Q: The target is a MerR family transcriptional regulator from Solirubrobacterales, possibly just one domain of it.

Target: MEEHITVAEVARRTEFAVSHIRYYERAGLLPHPLRIGRQLRYPISVLDRIRGIAEAREAGLSLAEIRELSELRERLAARRPMAVAHRPAR

Starting minibinder: SSRRYIRLIREIALQFAARVMERFRRRAARGGPGPEEEEEEELEPPPEERALAAAAASQPPTPEVGRRAFRKTFRFLARDFLNSQ

The predicted pose of the binder on its target:
């Protein structure tokens, strides 16, 4: 199971306000957090997701367009070639 | 292969940038917010997001919009692959 961190830790490590993180969650761009103990927690992969969303927003992409991109990236991930292996020439 | 994978990402990013550019053109022709901006406003954006939306809405539909959208879309789609190398 992937490590989960609190929204406060996400905010600290990304330098985003908690309200901004919650906005992206409301927009459907982040996975739904889990309730662990007294706090909501996000999978640690959300750190890179937030950074990617911010870059796309700065370029003028809409939230709907970023949602589509996230779905495309998931489909592409299923087709990603293995890293670092030396492949014989063919 | 890695090269075929990257070419697929590039082709997708080009298609997506063209769609973003078309949205910018439609907004300019409409002279006001479209359904994307209305959806975002309904989510009650924080001040930082309102500033980003205002900056984007003020951009004319120039080729620079398309080039910027391509670069960021490509990075977004390729991030996991590049991080795994």
């Amino acid at each position: 199971m992937e490590e989960h961190i609190t929204v406060a830790e996400v905010a600290r490590r990304t330098e985003f306000a908690v309200s901004h993180i919650r906005y992206y969650e409301r927009a459907g761009l982040l996975p739904h957090p889990l309730r662990i103990g007294r706090q909501l927690r996000y999978p640690i992969s959300v750190l890179d997701r937030i950074r990617g969303i911010a870059e796309a927003r700065e370029a003028g992409l809409s939230l709907a367009e970023i949602r589509e991109l996230s779905e495309l990236r998931e489909r592409l991930a299923a087709r990603r070639p293995m890293a670092v292996a030396h492949r014989p020439a063919r | 292969s890695s090269r075929r994978y990257i070419r697929l990402i590039r082709e997708i990013a080009l298609q997506f940038a063209a769609r973003v550019m078309e949205r910018f053109r439609r907004r300019a022709a409409r002279g006001g917010p479209g359904p994307e901006e209305e959806e975002e406003e309904e989510l009650e954006p924080p001040p930082e997001e309102r500033a980003l939306a205002a900056a984007a809405a003020s951009q004319p539909p120039t080729p620079e919009v398309g080039r910027r959208a391509f670069r960021k879309t490509f990075r977004f789609l390729a991030r996991d692959f590049l991080n795994s190398q």

A: Every structure and outcome here is a computed prediction, plausible but never measured.

Q: The first candidate has lysine in place of the binder's Leu52, which rests on the target's Glu58, and tryptophan in place of Gln85, which has no steady partner. What does this do to the complex's strength?

A: Nothing notable is predicted, so the starting design remains the template, the best so far. Lys52 only grazes the target around Tyr24 and Arg57, and Trp85 finds no partner. Neither seems to add a useful contact.

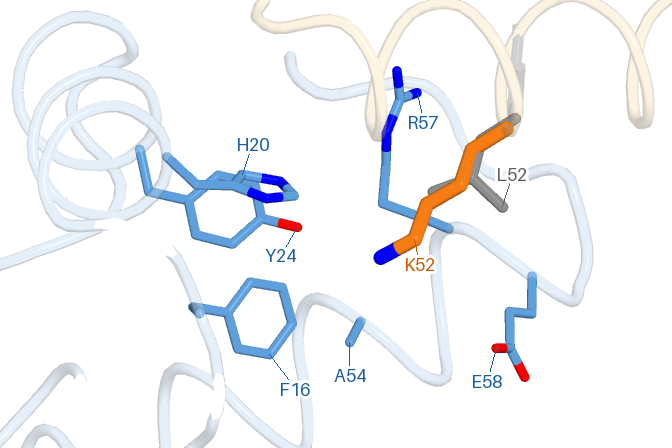
Lysine (orange) in place of the binder's Leu52 (gray), with target residues including Tyr24, Arg57 and Glu58 in blue. In every panel, a dashed line is a polar contact in that particular model; the text goes by what most predictions agree on, which may be fewer bonds.

Q: Next come glutamine in place of Ser1, which brushes the target's Pro81, and tryptophan in place of Phe81, which lies against the target's Arg80. Briefly, the effect on binding?

A: No real effect is expected, and the template stays. Both contacts persist, and the larger ring apparently reaches little more.

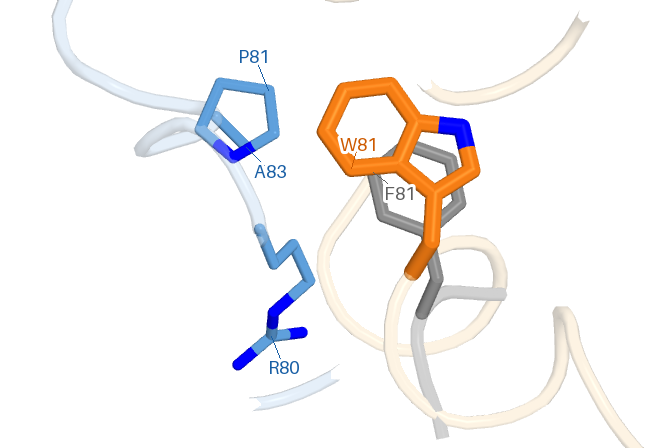
Tryptophan in place of Phe81, beside the target's Arg80, Pro81 and Ala83.

Q: Take arginine in place of Val20, which sits against the target's Leu61, and aspartate in place of Glu36, which touches the target's Ser62. Does binding go down?

A: Yes, sharply in the prediction, so both are dropped. Arg20 pairs with the target's Glu65 and hydrogen-bonds to its Gly60 backbone, but the binder's Arg23 and Phe24 lose their hold on Gly60, and Asp36 loses Ser62. The long arginine may displace its neighbours, though either mutation could be responsible.

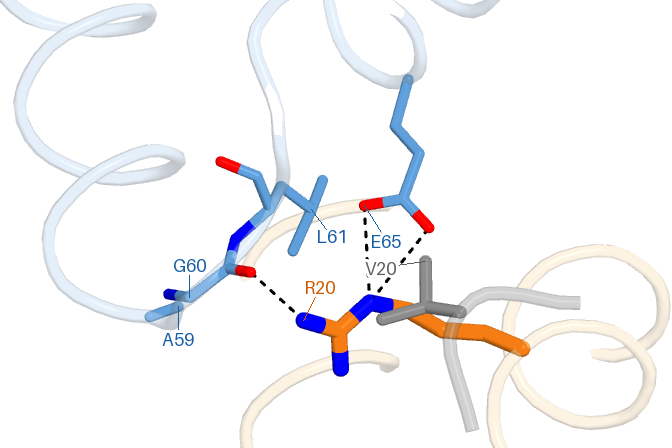
Arginine in place of Val20, with the target's Gly60, Leu61 and Glu65.

Q: Suppose threonine in place of Phe16, which covers the target's Glu65, Glu68 and Leu69, and tyrosine in place of Leu77, which meets its Leu69, Leu72, Arg73 and Leu76. Weaker than the template, or stronger?

A: Probably neither; the prediction is level, and neither is kept. Thr16 scarcely reaches the target, while Tyr77 keeps most of the leucine's contacts and hydrogen-bonds to the target's Leu69 backbone. A loss and a gain may cancel.

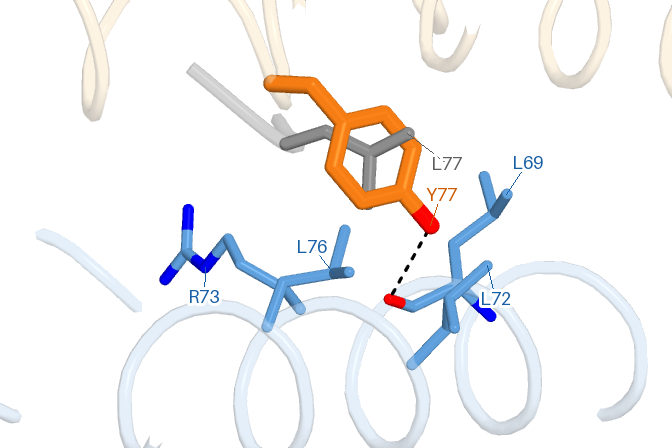
Tyrosine in place of Leu77, among the target's Leu69, Leu72, Arg73 and Leu76.

Q: Now lysine in place of Arg23, which bonds to the target's Gly60 backbone and Glu65, and isoleucine in place of Ala56, which skims that Gly60. What happens to the complex's strength?

A: It is predicted to rise, and this candidate becomes the template. Lys23 keeps the hydrogen bond and salt bridge, while Ile56 settles against the target's Arg57. The added nonpolar bulk is a plausible cause, but the mutations are not separated.

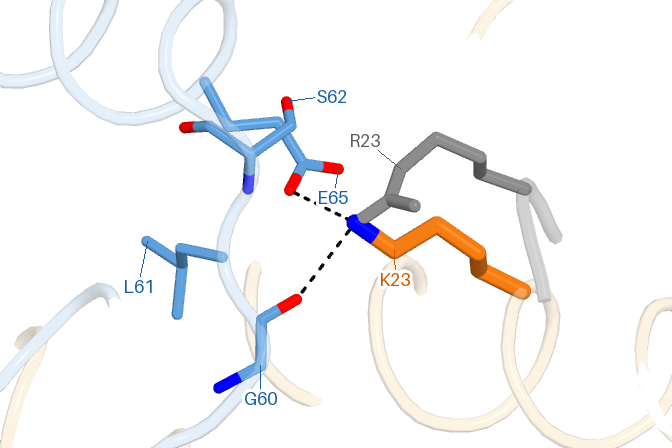
Lysine in place of Arg23, near the target's Gly60, Ser62 and Glu65.

Q: Proline in place of Ser2, lightly touching the target's Pro81, comes with valine in place of Ile12, lightly touching its Leu72 and Leu76. Briefly, the effect on binding?

A: Impaired, by the prediction, so both are discarded. Pro2 leans on the target's Pro81, but the shorter Val12 no longer reaches its Leu76. Thinner coverage of the leucines, or proline altering the start of the first helix, might explain it.

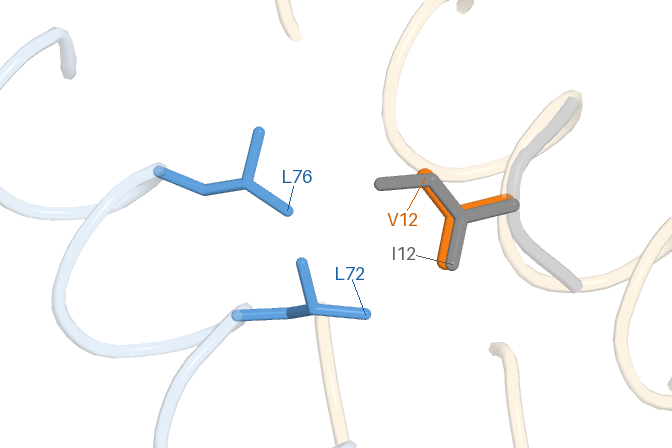
Valine in place of Ile12, facing the target's Leu72 and Leu76.

Q: The binder's Tyr5 hydrogen-bonds to the target's Leu76 backbone and lies along its Arg79, Arg80 and Pro81; the binder's Val65 grazes the target's Ala59. With phenylalanine in place of Tyr5 and glutamate in place of Val65, does binding fall?

A: Yes, a steep fall is predicted, and the template stands. Lacking the hydroxyl, Phe5 loses the hydrogen bond, along with the Arg79 contact. The binder's Glu65 finds no partner and puts charge at a nonpolar spot, so either could be costly.

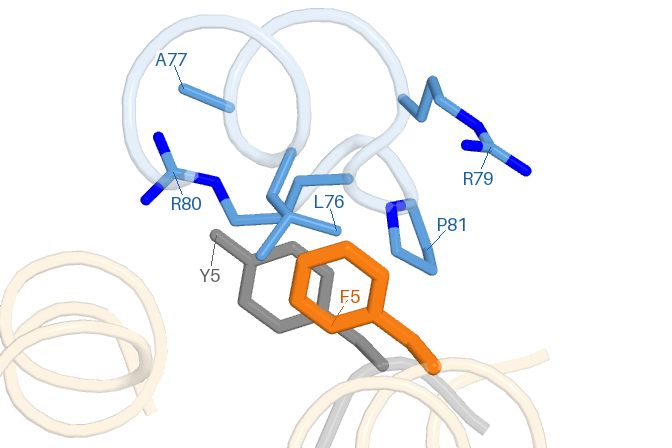
Phenylalanine in place of Tyr5, with the target's Leu76, Arg79, Arg80 and Pro81.

Q: Consider aspartate in place of Ile56, which rests on the target's Arg57, and phenylalanine in place of Leu77, which rests on its Leu69 and Arg73. Weaker or stronger?

A: Much weaker, most likely, so neither is kept. Phe77 also reaches the target's Leu72 and Leu76, but Asp56 hardly touches Arg57 despite their opposite charges. Since a ring at 77 seemed tolerable earlier, losing the isoleucine is the likelier cause.

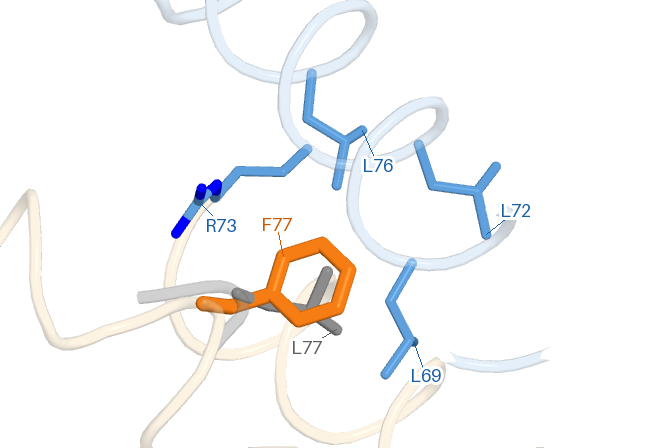
Phenylalanine in place of Leu77, against the target's Leu69, Leu72, Arg73 and Leu76.

Q: Phenylalanine in place of Pro46, a loop residue on the target's Ser19, His20 and Tyr23, accompanies tyrosine in place of Phe81, on its Arg80. What becomes of the complex's strength?

A: Little change is computed, and the template stays. Both new rings keep the old partners, suggesting these sites accept some variety. The binder's Tyr5 loses its hydrogen bond here too, so that bond may not be decisive alone.

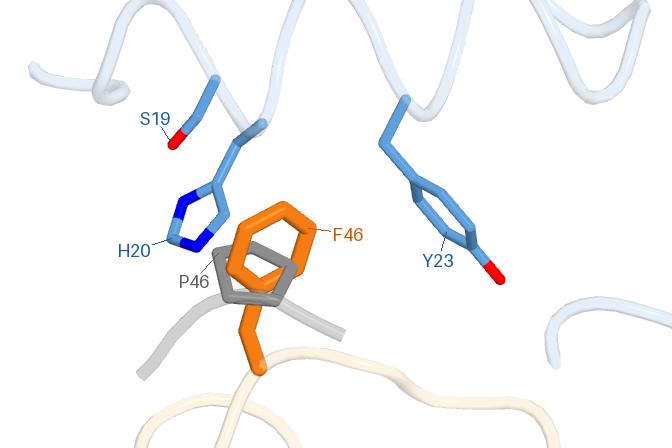
Phenylalanine in place of Pro46, with the target's Ser19, His20 and Tyr23.

Q: Next are isoleucine in place of Val20, on the target's Gly60 and Leu61, and lysine in place of Glu49, which hydrogen-bonds to its His20 and Tyr24 and pairs with its Arg57. Briefly, the effect on binding?

A: Predicted to suffer, so both are dropped. Ile20 keeps only Leu61. Lys49 gives up the whole polar network and merely brushes the target's Phe16, probably because lysine cannot accept hydrogen bonds and is repelled by Arg57.

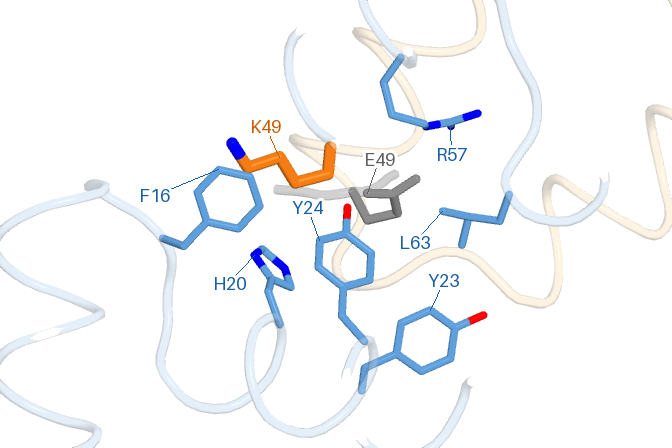
Lysine in place of Glu49, with the target's Phe16, His20, Tyr24 and Arg57.

Q: Take leucine in place of Pro45, on the target's Tyr23, and glutamine in place of Phe76, which nestles among its Gly52, Ile66, Leu69, Ser70 and Arg73. Does binding go down?

A: Yes, it is expected to, and the template holds. Leu45 still meets Tyr23, but Gln76 makes only glancing contact. A polar amide probably fills this largely nonpolar site poorly.

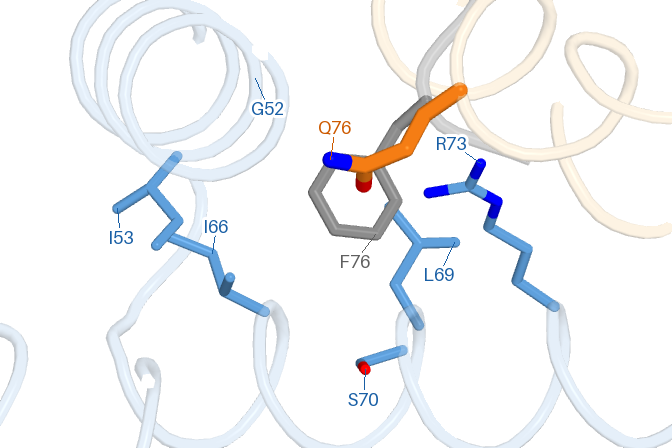
Glutamine in place of Phe76, with the target's Gly52, Ile66, Leu69, Ser70 and Arg73.

Q: What about serine in place of Val20, against the target's Gly60 and Leu61, with lysine in place of the unpartnered Gln85? Weaker or stronger?

A: Far weaker in the model, so neither is kept. Lys85 stays free, which points to Ser20, now only skimming those target residues. With the arginine and isoleucine results, this suggests a site that prefers something compact and nonpolar.

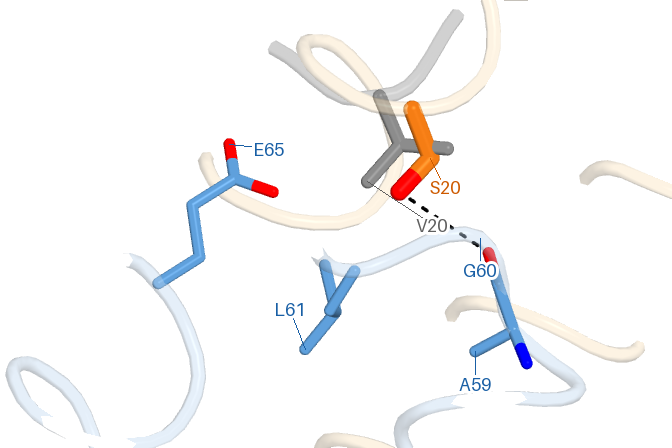
Serine in place of Val20, near the target's Ala59, Gly60 and Leu61.

Q: Now valine in place of Ala69, which grazes the target's Ala59 and Leu61, and phenylalanine in place of Lys72, which lies on its Glu55 and Ala59. What does that do to the complex's strength?

A: Strengthens it, by the prediction, making this the template. Val69 still touches lightly, while Phe72 keeps the lysine's partners and adds the target's Ala56. The binder's Ile9 and Ile12 gain contact with the target's Leu76, though its Val20 leaves Gly60 and Leu61. A ring probably suits the alanine patch, but valine may share the credit.

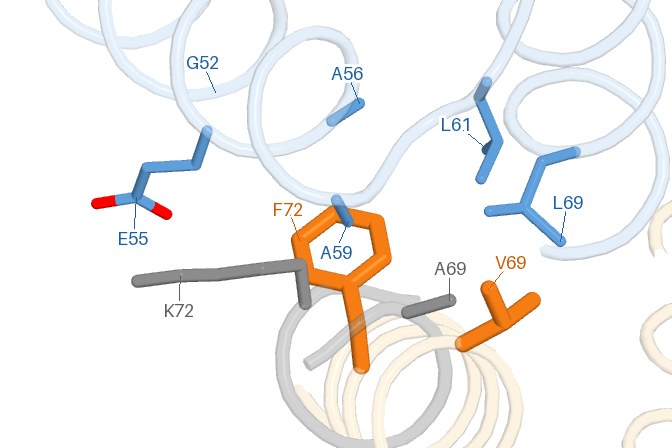
Phenylalanine in place of Lys72 and valine in place of Ala69, with the target's Glu55, Ala56, Ala59 and Leu61.

Q: Arginine in place of Tyr5, which spans the target's Leu76, Arg79, Arg80 and Pro81, comes with valine in place of Pro45, on its Tyr23. Briefly, the effect on binding?

A: A predicted loss, so both are discarded. Val45 keeps Tyr23. Arg5 hydrogen-bonds to the Leu76 backbone but loses the ring's packing, and its charge likely sits badly beside the target's arginines.

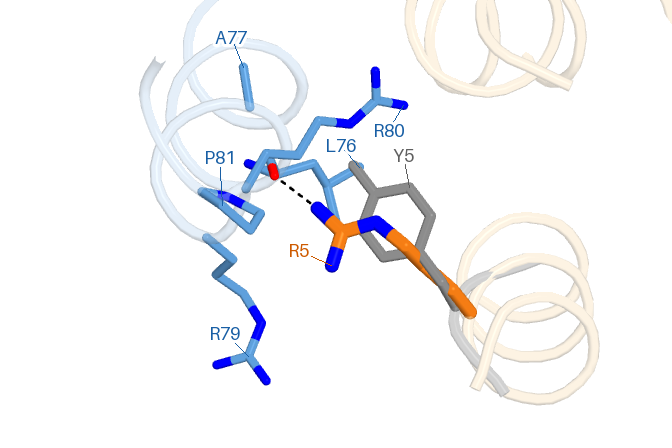
Arginine in place of Tyr5, with the target's Leu76, Arg79, Arg80 and Pro81.

Q: Consider leucine in place of Arg3, which has no steady partner, and lysine in place of Glu49, bonded to the target's His20, Tyr24 and Arg57. Does binding drop?

A: Yes, in the prediction, and the template stays. Leu3 makes no lasting contact. Lys49 again abandons the network, and the binder's Leu43 and Glu44 lose their backbone bonds to the target's Arg26. The repeat points to the charge reversal.

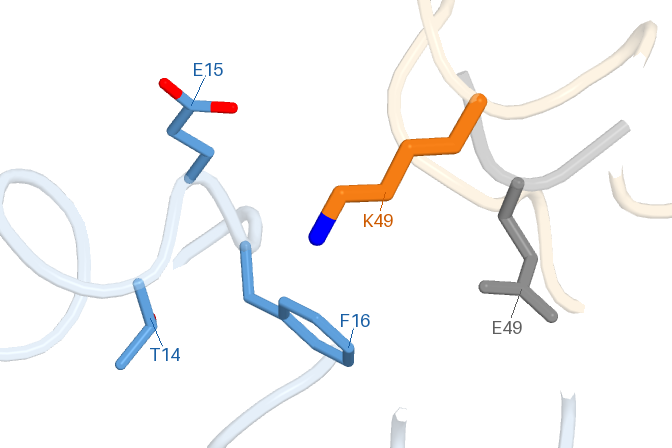
Lysine in place of Glu49, near the target's Thr14, Glu15 and Phe16, with the old binder laid onto the new pose.

Q: Take tryptophan in place of Val69, just touching the target's Ala59 and Leu61, and aspartate in place of Leu77, set among its Leu69, Leu72, Arg73 and Leu76. Weaker or stronger?

A: Much weaker, most likely, and neither is kept. The model cannot place this binder reliably, so contacts offer no explanation. Tryptophan may be too bulky, or aspartate may bury a charge among leucines.

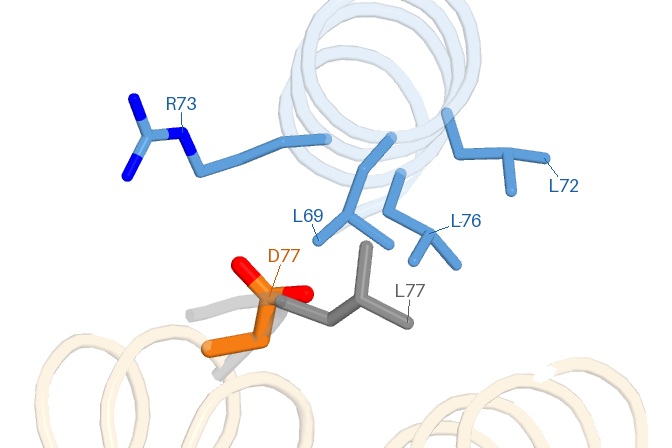
Aspartate in place of Leu77, with the target's Leu69, Leu72, Arg73 and Leu76, the variant laid onto the earlier design's pose.

Q: Which design comes out best?

A: The one carrying Lys23, Ile56, Val69 and Phe72. It is predicted to bind better than the start, with a confidently modelled interface.

Final design: SSRRYIRLIREIALQFAARVMEKFRRRAARGGPGPEEEEEEELEPPPEERALAAAIASQPPTPEVGRRVFRFTFRFLARDFLNSQ

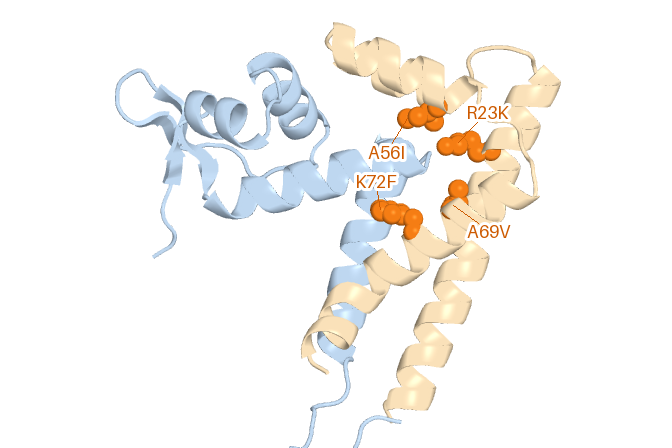
The final complex, with the target pale blue, the binder pale orange and the side chains that differ from the start as orange spheres.

Q: What does this target want from a binder?

A: The predictions favor nonpolar cover for the target's Leu69, Leu72 and Leu76, supplied by the binder's Ile12, Phe76 and Leu77 and their neighbours, with tyrosine at 5 reaching the target's Arg79 to Pro81. Along the target's Glu55 to Leu61, they favor the binder's Ile56 and Phe72, with compact valines at 20 and 69. Charge is favored where it has partners: the binder's Glu49 with the target's His20, Tyr24 and Arg57, and its Lys23 with the target's Glu65.

They disfavor lysine at binder position 49, replacing Val20 or Tyr5, and polar or charged side chains at 56, 65 and 76, and possibly aspartate at 77. Positions 1, 46, 52, 81 and 85 look tolerant. Because mutations come in pairs, each single-position preference remains an inference.